Q: The target is a bacterial FMN-binding domain-containing protein: MSRLFPDARDYRTVALPLSAEKRDRIEERTGEEILPGQREEYQYYEMLNRDGVVIGYTQAVTQRGEFGAIEFVFGMDTTHTINTIYIQRARERDRTFRQDEFLETFVGLGIEGIDTLEDPAGEDATIATTGVTVGVRKALVSFEELVLAD

The starting binder is a nanobody: DVQLVESGGGSVQAGGSLRLSCAASGKTSSIRTMGWFRQAPGKEREGVAAGWVGGPYTYYADSVKGRFTVSLDNAENTVYLQMNSLKPEDTALYYCAAIRRYLHGEPEPSDFKYWGQGTQVTVSS

Structure prediction before any mutation:
Amino acid sequence: MSRLFPDARDYRTVALPLSAEKRDRIEERTGEEILPGQREEYQYYEMLNRDGVVIGYTQAVTQRGEFGAIEFVFGMDTTHTINTIYIQRARERDRTFRQDEFLETFVGLGIEGIDTLEDPAGEDATIATTGVTVGVRKALVSFEELVLAD
Amino acid sequence: DVQLVESGGGSVQAGGSLRLSCAASGKTSSIRTMGWFRQAPGKEREGVAAGWVGGPYTYYADSVKGRFTVSLDNAENTVYLQMNSLKPEDTALYYCAAIRRYLHGEPEPSDFKYWGQGTQVTVSS
């Protein structure tokens, strides 16, 4: 929590139902399936300052890796652009997806960049770098479809 | 490591056109924003135009809107600046710059990590 938002003093979990219609739209826009454990509910966190004002959003993302789940977290500021991202837990052997050079490339990405996002590792892409890239895309698409579209 | 090489500078009469190119080489797959800066004698380096690799975001300084167009060719790892309706005030050393993050708003020199050597543009009245 404080790693992504040093000024946060609290947070609020927001849980939204994920209808079949919304799942279909998200999967169509991303080209990827929503994982079985993620199909009924979408969760994100509103980060709150001392006065209870939302100063940003946190999303915890789980993607399928070669050696198990890849779990990562990113924060978005109030303009809905990524400000930080880090790997929380993964069993992957490669190190590329953990490096600052890779993770930094997602910083500043917002809704307007979703459809042009490509794996920053290029020819060095791995199951893990692809997994993180897809996970970011799915999370931003989900936020747009479920949170920003009233 | 990323290397940037500008080309296409030169002298032109007011009202004319020039097209600058900036070729990127090295570890370019993670470059996210490329842009153009310029520095006239006695002035600070200023942002002219910038864009995200792959689009869609672009930025133009007010002084060049409608006259300059930035475009990016991902296959060639090259960014272009098409400069039309050039004015003597556009005379400057033009720099290409790049960074591994998506930038928004007016580009500042401190936001960019990789820089070219510059190419001179001179517009005579």

How does it sit?

A: Every structure and outcome here is computed, not measured. Numbering runs sequentially along each chain, not by an antibody scheme. CDR1 lies against target Thr105 and Pro120, CDR2 meets helical Glu112 and Thr116, and CDR3 follows the target loop from Val107 to Leu109.

Q: What do R32K, G55T and H104Y do?

A: Binder Arg32 touches target Thr105 and Pro120 and hydrogen-bonds to Glu118's backbone; binder Gly55 and His104 bond to target Thr116 and Gly108, respectively. The mutant falls far behind in the prediction. With no reliable pose, the cause is unclear.

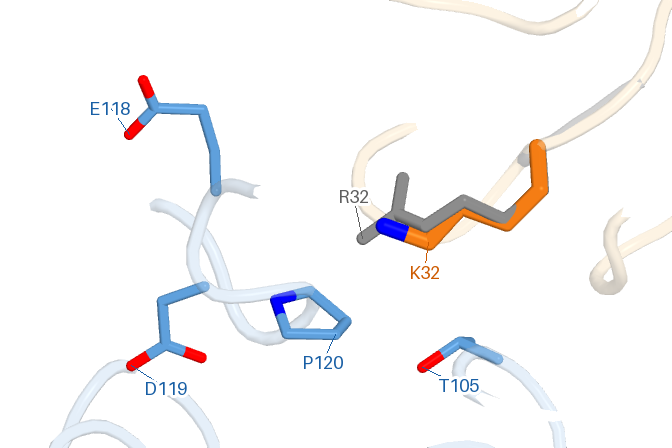
R32K, overlaid on the starting pose near target Thr105, Glu118 and Pro120, with the old side chain gray, the new orange and the target blue. The close-ups each come from a single predicted structure, whose polar contacts are dashed; the text follows the consensus of the predictions, so the two can differ.

Q: And S30Y, G54R and P56D?

A: Binder Ser30 grazes target Glu101, Thr105 and Pro120, Gly54 grazes target Thr116, and Pro56 rests on target Glu112. The modelled interface improves, making this the current lead. Tyr30 nestles against target Glu101, Phe102, Thr105, Pro120 and Ala121, while Arg54 and Asp56 make little contact. Binder Lys27 and Arg100 gain salt bridges to target Glu101 and Glu104, though Arg32 and Gly55 lose their hydrogen bonds. Filling that partly nonpolar patch probably helps, but no mutation is isolated.

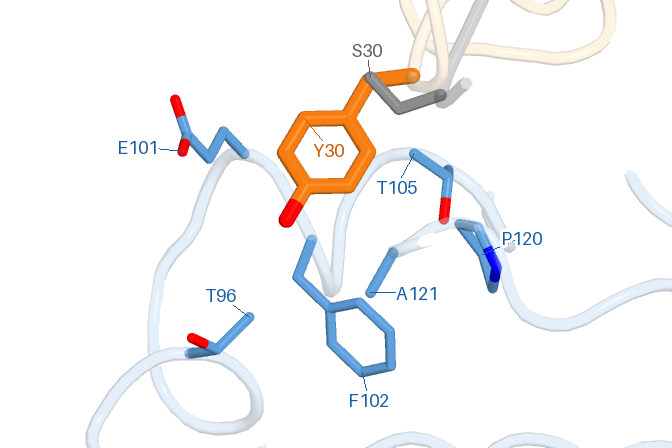
S30Y beside target Glu101, Phe102, Thr105, Pro120 and Ala121.

Q: What about Y30W with R54M?

A: Binder Tyr30 covers that patch, and Arg54 skims target Thr116 and Glu118. This pair underperforms in silico. Trp30 misses target Ala121, Met54 has no lasting contact, and binder Lys27 loses its salt bridge. The larger ring may fit less well.

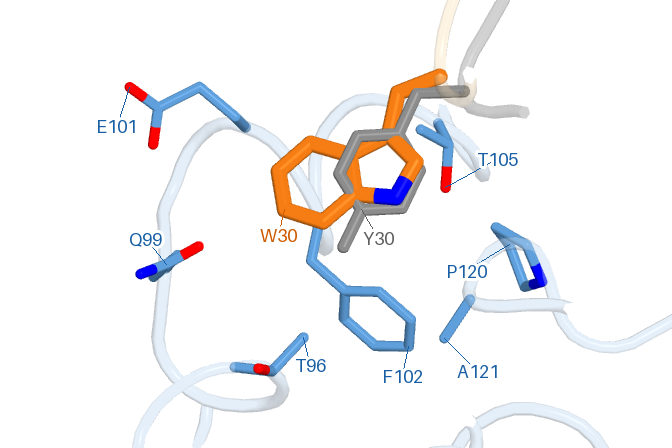
Y30W among target Glu101, Phe102, Thr105 and Pro120.

Q: How do K27R, Y30R and R54Y fare?

A: Binder Lys27 pairs with target Glu101, while Tyr30 and Arg54 sit as before. Predicted binding is much weaker, and the placement is uncertain. A charge at position 30 may suit the patch poorly.

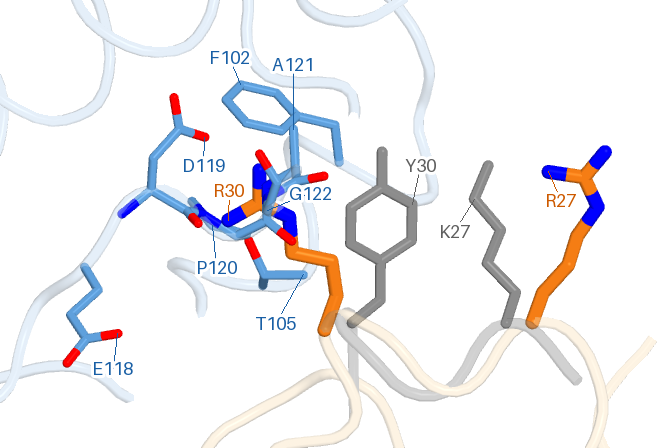
Y30R and K27R, overlaid on the current lead's pose near target Phe102, Thr105 and Pro120.

Q: And Y30H, R32Q and R100P?

A: Binder Tyr30 and Arg32 share target Thr105 and Pro120; binder Arg100 pairs with target Glu104 and bonds backbone to backbone with Thr105. The modelled interface deteriorates sharply, leaving no dependable pose. Proline lacks a backbone NH, which could matter, but the mutations cannot be separated.

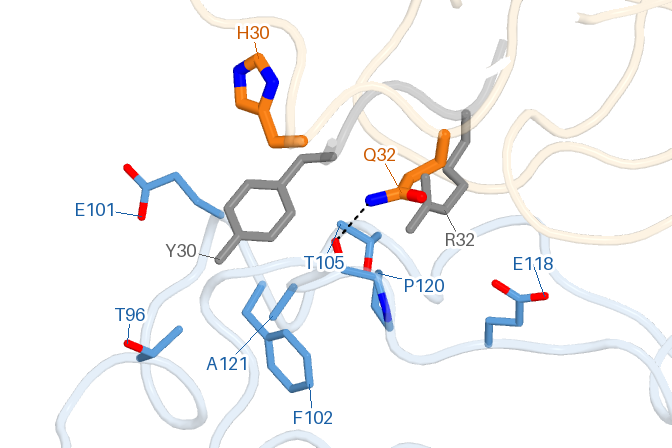
Y30H and R32Q near target Phe102, Thr105 and Pro120.

Q: What does H104S do alone?

A: Binder His104 leans on target Gly108. Serine comes out behind in the prediction. It makes no stable contact, binder Tyr30 loses target Ala121, and binder Arg100 loses its backbone bond. Serine is probably too short to reach the loop.

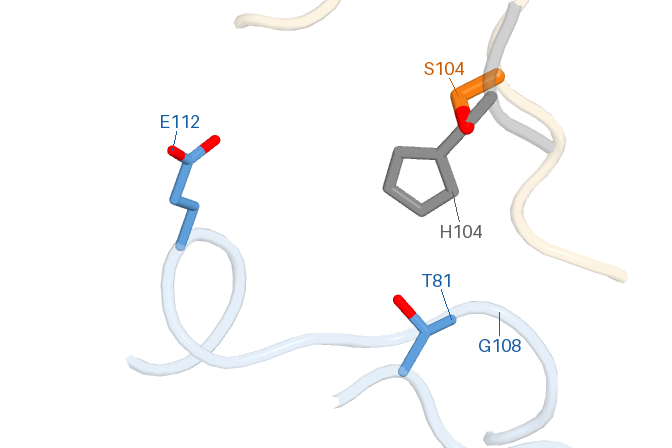
H104S near target Thr81, Gly108 and Glu112.

Q: And R32Q alone?

A: Binder Arg32 lies against target Thr105 and Pro120. Glutamine outperforms it in silico and joins the current lead. Gln32 touches Thr105 and hydrogen-bonds to its backbone, while binder Arg100 gives up its own bond there. The shorter, neutral amide seems better matched to this spot.

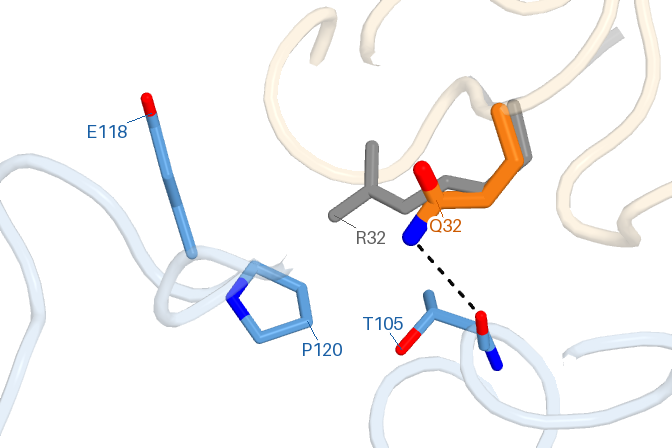
R32Q beside target Thr105, Glu118 and Pro120.

Q: What happens with Y30T and Y102F?

A: Binder Tyr30 fills its patch; Tyr102 contacts target Phe106, Gly108 and Leu109 and pairs backbones with Val107. Predicted binding is far weaker. The nanobody shifts: Thr30 disengages, and binder Phe102 moves onto target Leu109, Leu117 and Pro120. Losing either the ring at 30 or the hydroxyl at 102 could be responsible.

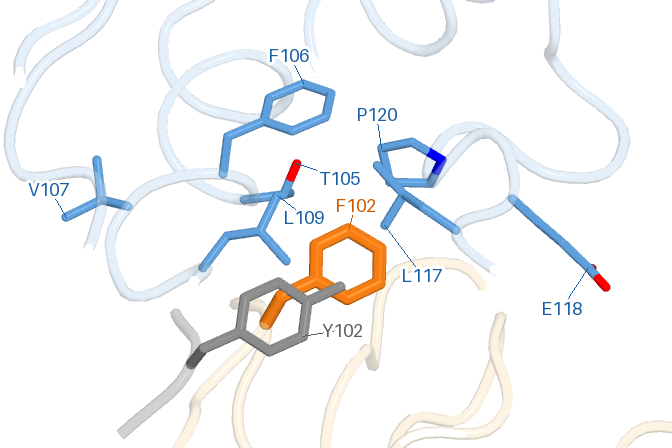
Y102F among target Thr105, Leu109, Leu117 and Pro120.

Q: How about R100K?

A: Binder Arg100 lies along target Glu101, Glu104 and Thr105, salt-bridging Glu104. The mutant underperforms badly in silico. Lysine only brushes those residues, and binder Lys27, Ser29 and Gln32 lose their previous polar bonds. Positive charge alone seems insufficient; broad contact with the helix may matter more.

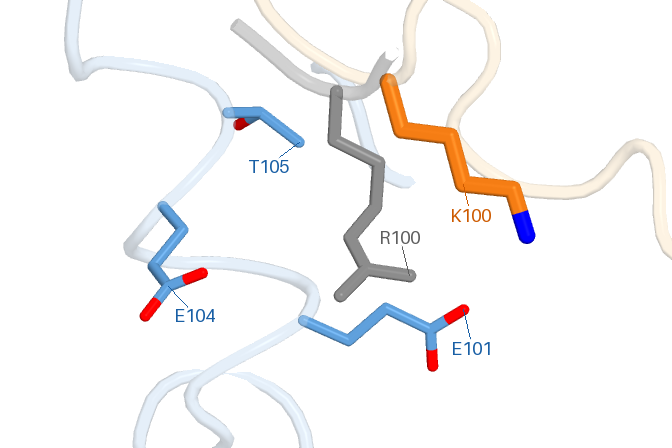
R100K facing target Glu101, Glu104 and Thr105.

Q: And Y30M with R100Y?

A: Binder Tyr30 and Arg100 both contact target Glu101 and Thr105, among others. This mutant comes out ahead in the prediction and becomes the current lead. Met30 keeps the patch except target Ala121, and Tyr100 covers target Glu101, Glu104 and Thr105 without a salt bridge. That suggests packing matters more than charge at 100, though neither mutation earns sole credit.

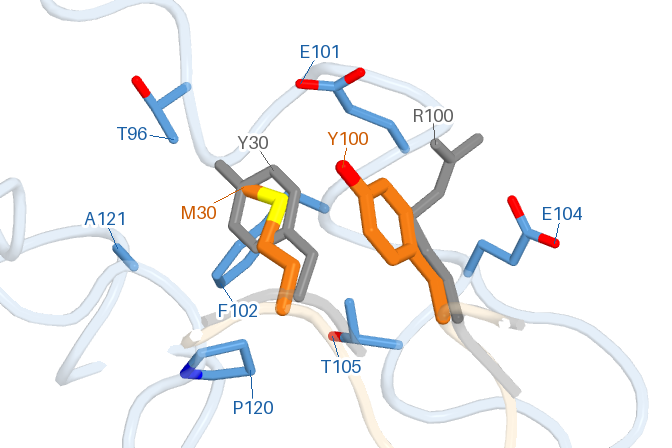
Y30M and R100Y beside target Glu101, Phe102, Glu104 and Thr105.

Q: What do M30S, Q32R and R54G do?

A: Binder Met30 occupies the patch, Gln32 bonds to target Thr105, and Arg54 now touches target Glu118 and bonds through its backbone to Thr116. The modelled interface deteriorates greatly. Ser30 and Arg32 bond to the backbones of target Pro120 and Glu118, Gly54 hardly reaches Thr116, and binder Lys27 switches to target Asp124. The new bonds apparently cannot replace the lost packing.

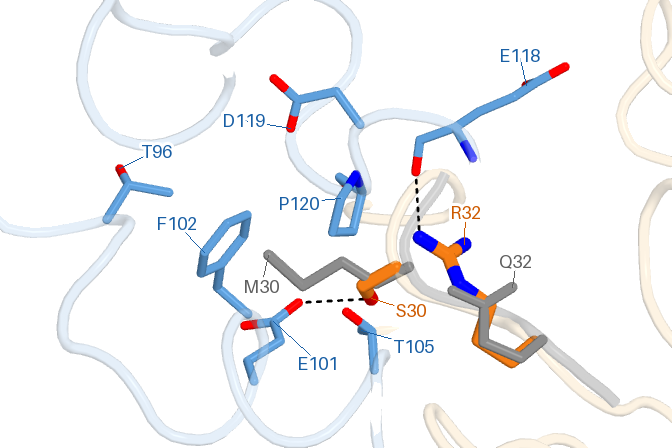
M30S and Q32R near target Thr105, Glu118 and Pro120.

Q: And S29I, R101K and Y102E?

A: Binder Ser29 bonds to target Pro120's backbone, Arg101 touches target Val107 and salt-bridges Glu104, and Tyr102 lines the target loop. The prediction puts this mutant far behind, without a trustworthy pose. Glutamate may be ill suited beside target Phe106 and Leu109, though any of the three could contribute.

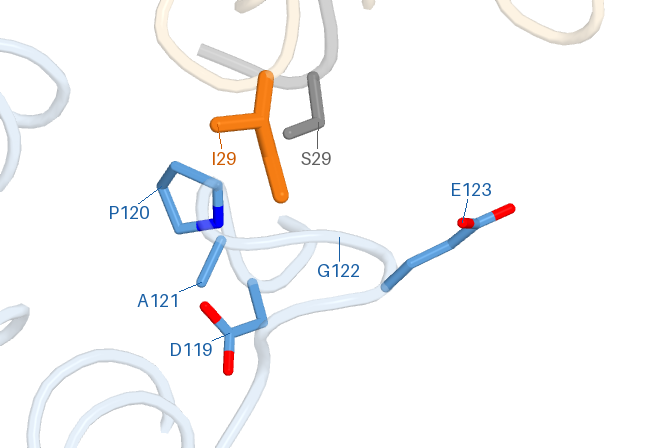
S29I, overlaid on the current lead's pose near target Pro120, Ala121 and Gly122.

Q: What about S29L?

A: Binder Ser29 has that hydrogen bond to target Pro120. Leucine makes predicted binding much weaker. It rests on target Gly122 instead, and its side chain cannot hydrogen-bond, so a small polar residue seems important here.

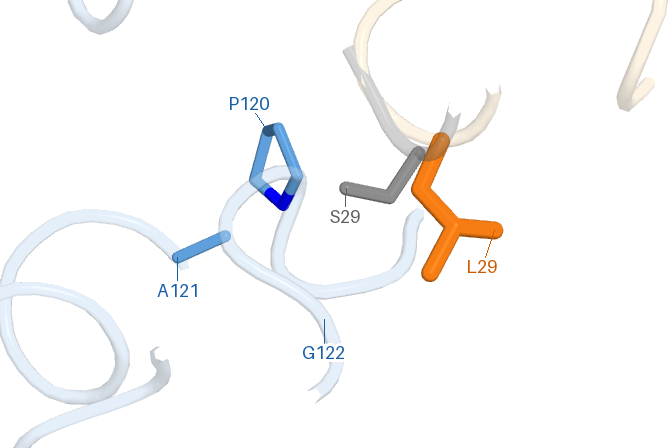
S29L beside target Pro120, Ala121 and Gly122.

Q: How do Y100R and H104G fare?

A: Binder Tyr100 covers the target helix, and His104 bonds to target Gly108's backbone. In silico, the pair underperforms by a wide margin. Arg100 salt-bridges target Glu104, but Gly104 loses contact, and binder Trp52 and Tyr102 release target Glu112 and Phe106. Removing histidine may loosen CDR3, consistent with H104S.

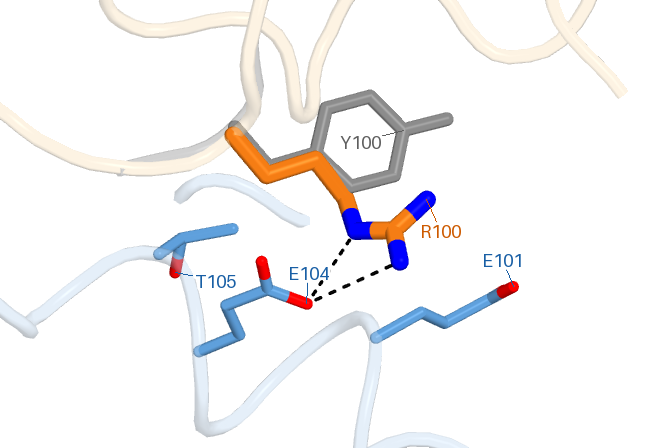
Y100R against target Glu101, Glu104 and Thr105.

Q: And Q32A, G55T and Y100R?

A: Binder Gln32 and Tyr100 both contact target Thr105, while Gly55 skims target Thr116. The mutant lands far behind in the prediction, with no convincing placement. Alanine lacks glutamine's amide, and G55T also appears in an earlier unplaced mutant, but the cause stays unresolved.

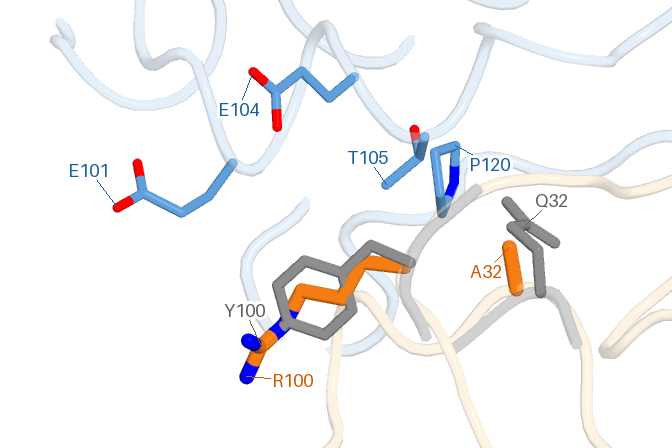
Y100R and Q32A near target Glu101, Glu104, Thr105 and Pro120.

Q: Where does that leave the design?

A: The best overall carries S30M, R32Q, G54R, P56D and R100Y. It is far ahead of the start in the prediction, with a confidently modelled interface: DVQLVESGGGSVQAGGSLRLSCAASGKTSMIQTMGWFRQAPGKEREGVAAGWVRGDYTYYADSVKGRFTVSLDNAENTVYLQMNSLKPEDTALYYCAAIYRYLHGEPEPSDFKYWGQGTQVTVSS

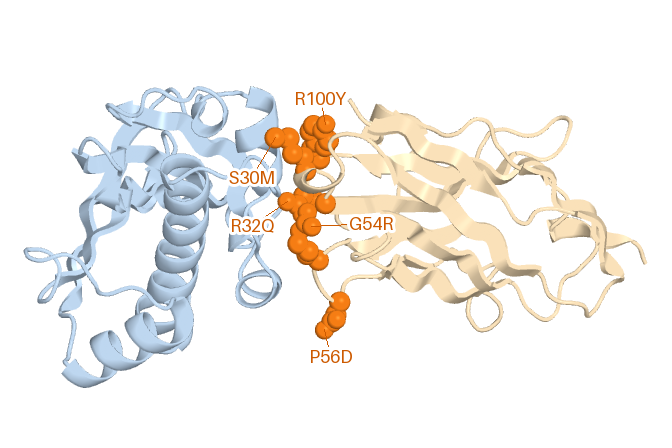
The final complex, with the target pale blue, the binder pale orange and mutated side chains as orange spheres.

Q: What does this target want from a binder?

A: The predictions favor packing around target Thr105, supported by hydrogen bonds to the target's backbone. On the binder, that means methionine or tyrosine at 30, although this position never changes alone, and a broad side chain at 100, tyrosine or arginine rather than lysine. Binder Ser29, Gln32 and His104 supply the hydrogen bonds, each backed by a single mutation. The best design also keeps Tyr102 along the target loop, Trp52 on target Glu112, and Lys27 and Arg101 paired with target Glu101 and Glu104.

The predictions disfavor a bulky nonpolar residue at binder position 29 and a small one at 104. Less certainly, because they come in combinations, small or charged residues at 30, threonine at 55, proline at 100 and replacements for Tyr102 are also disfavored.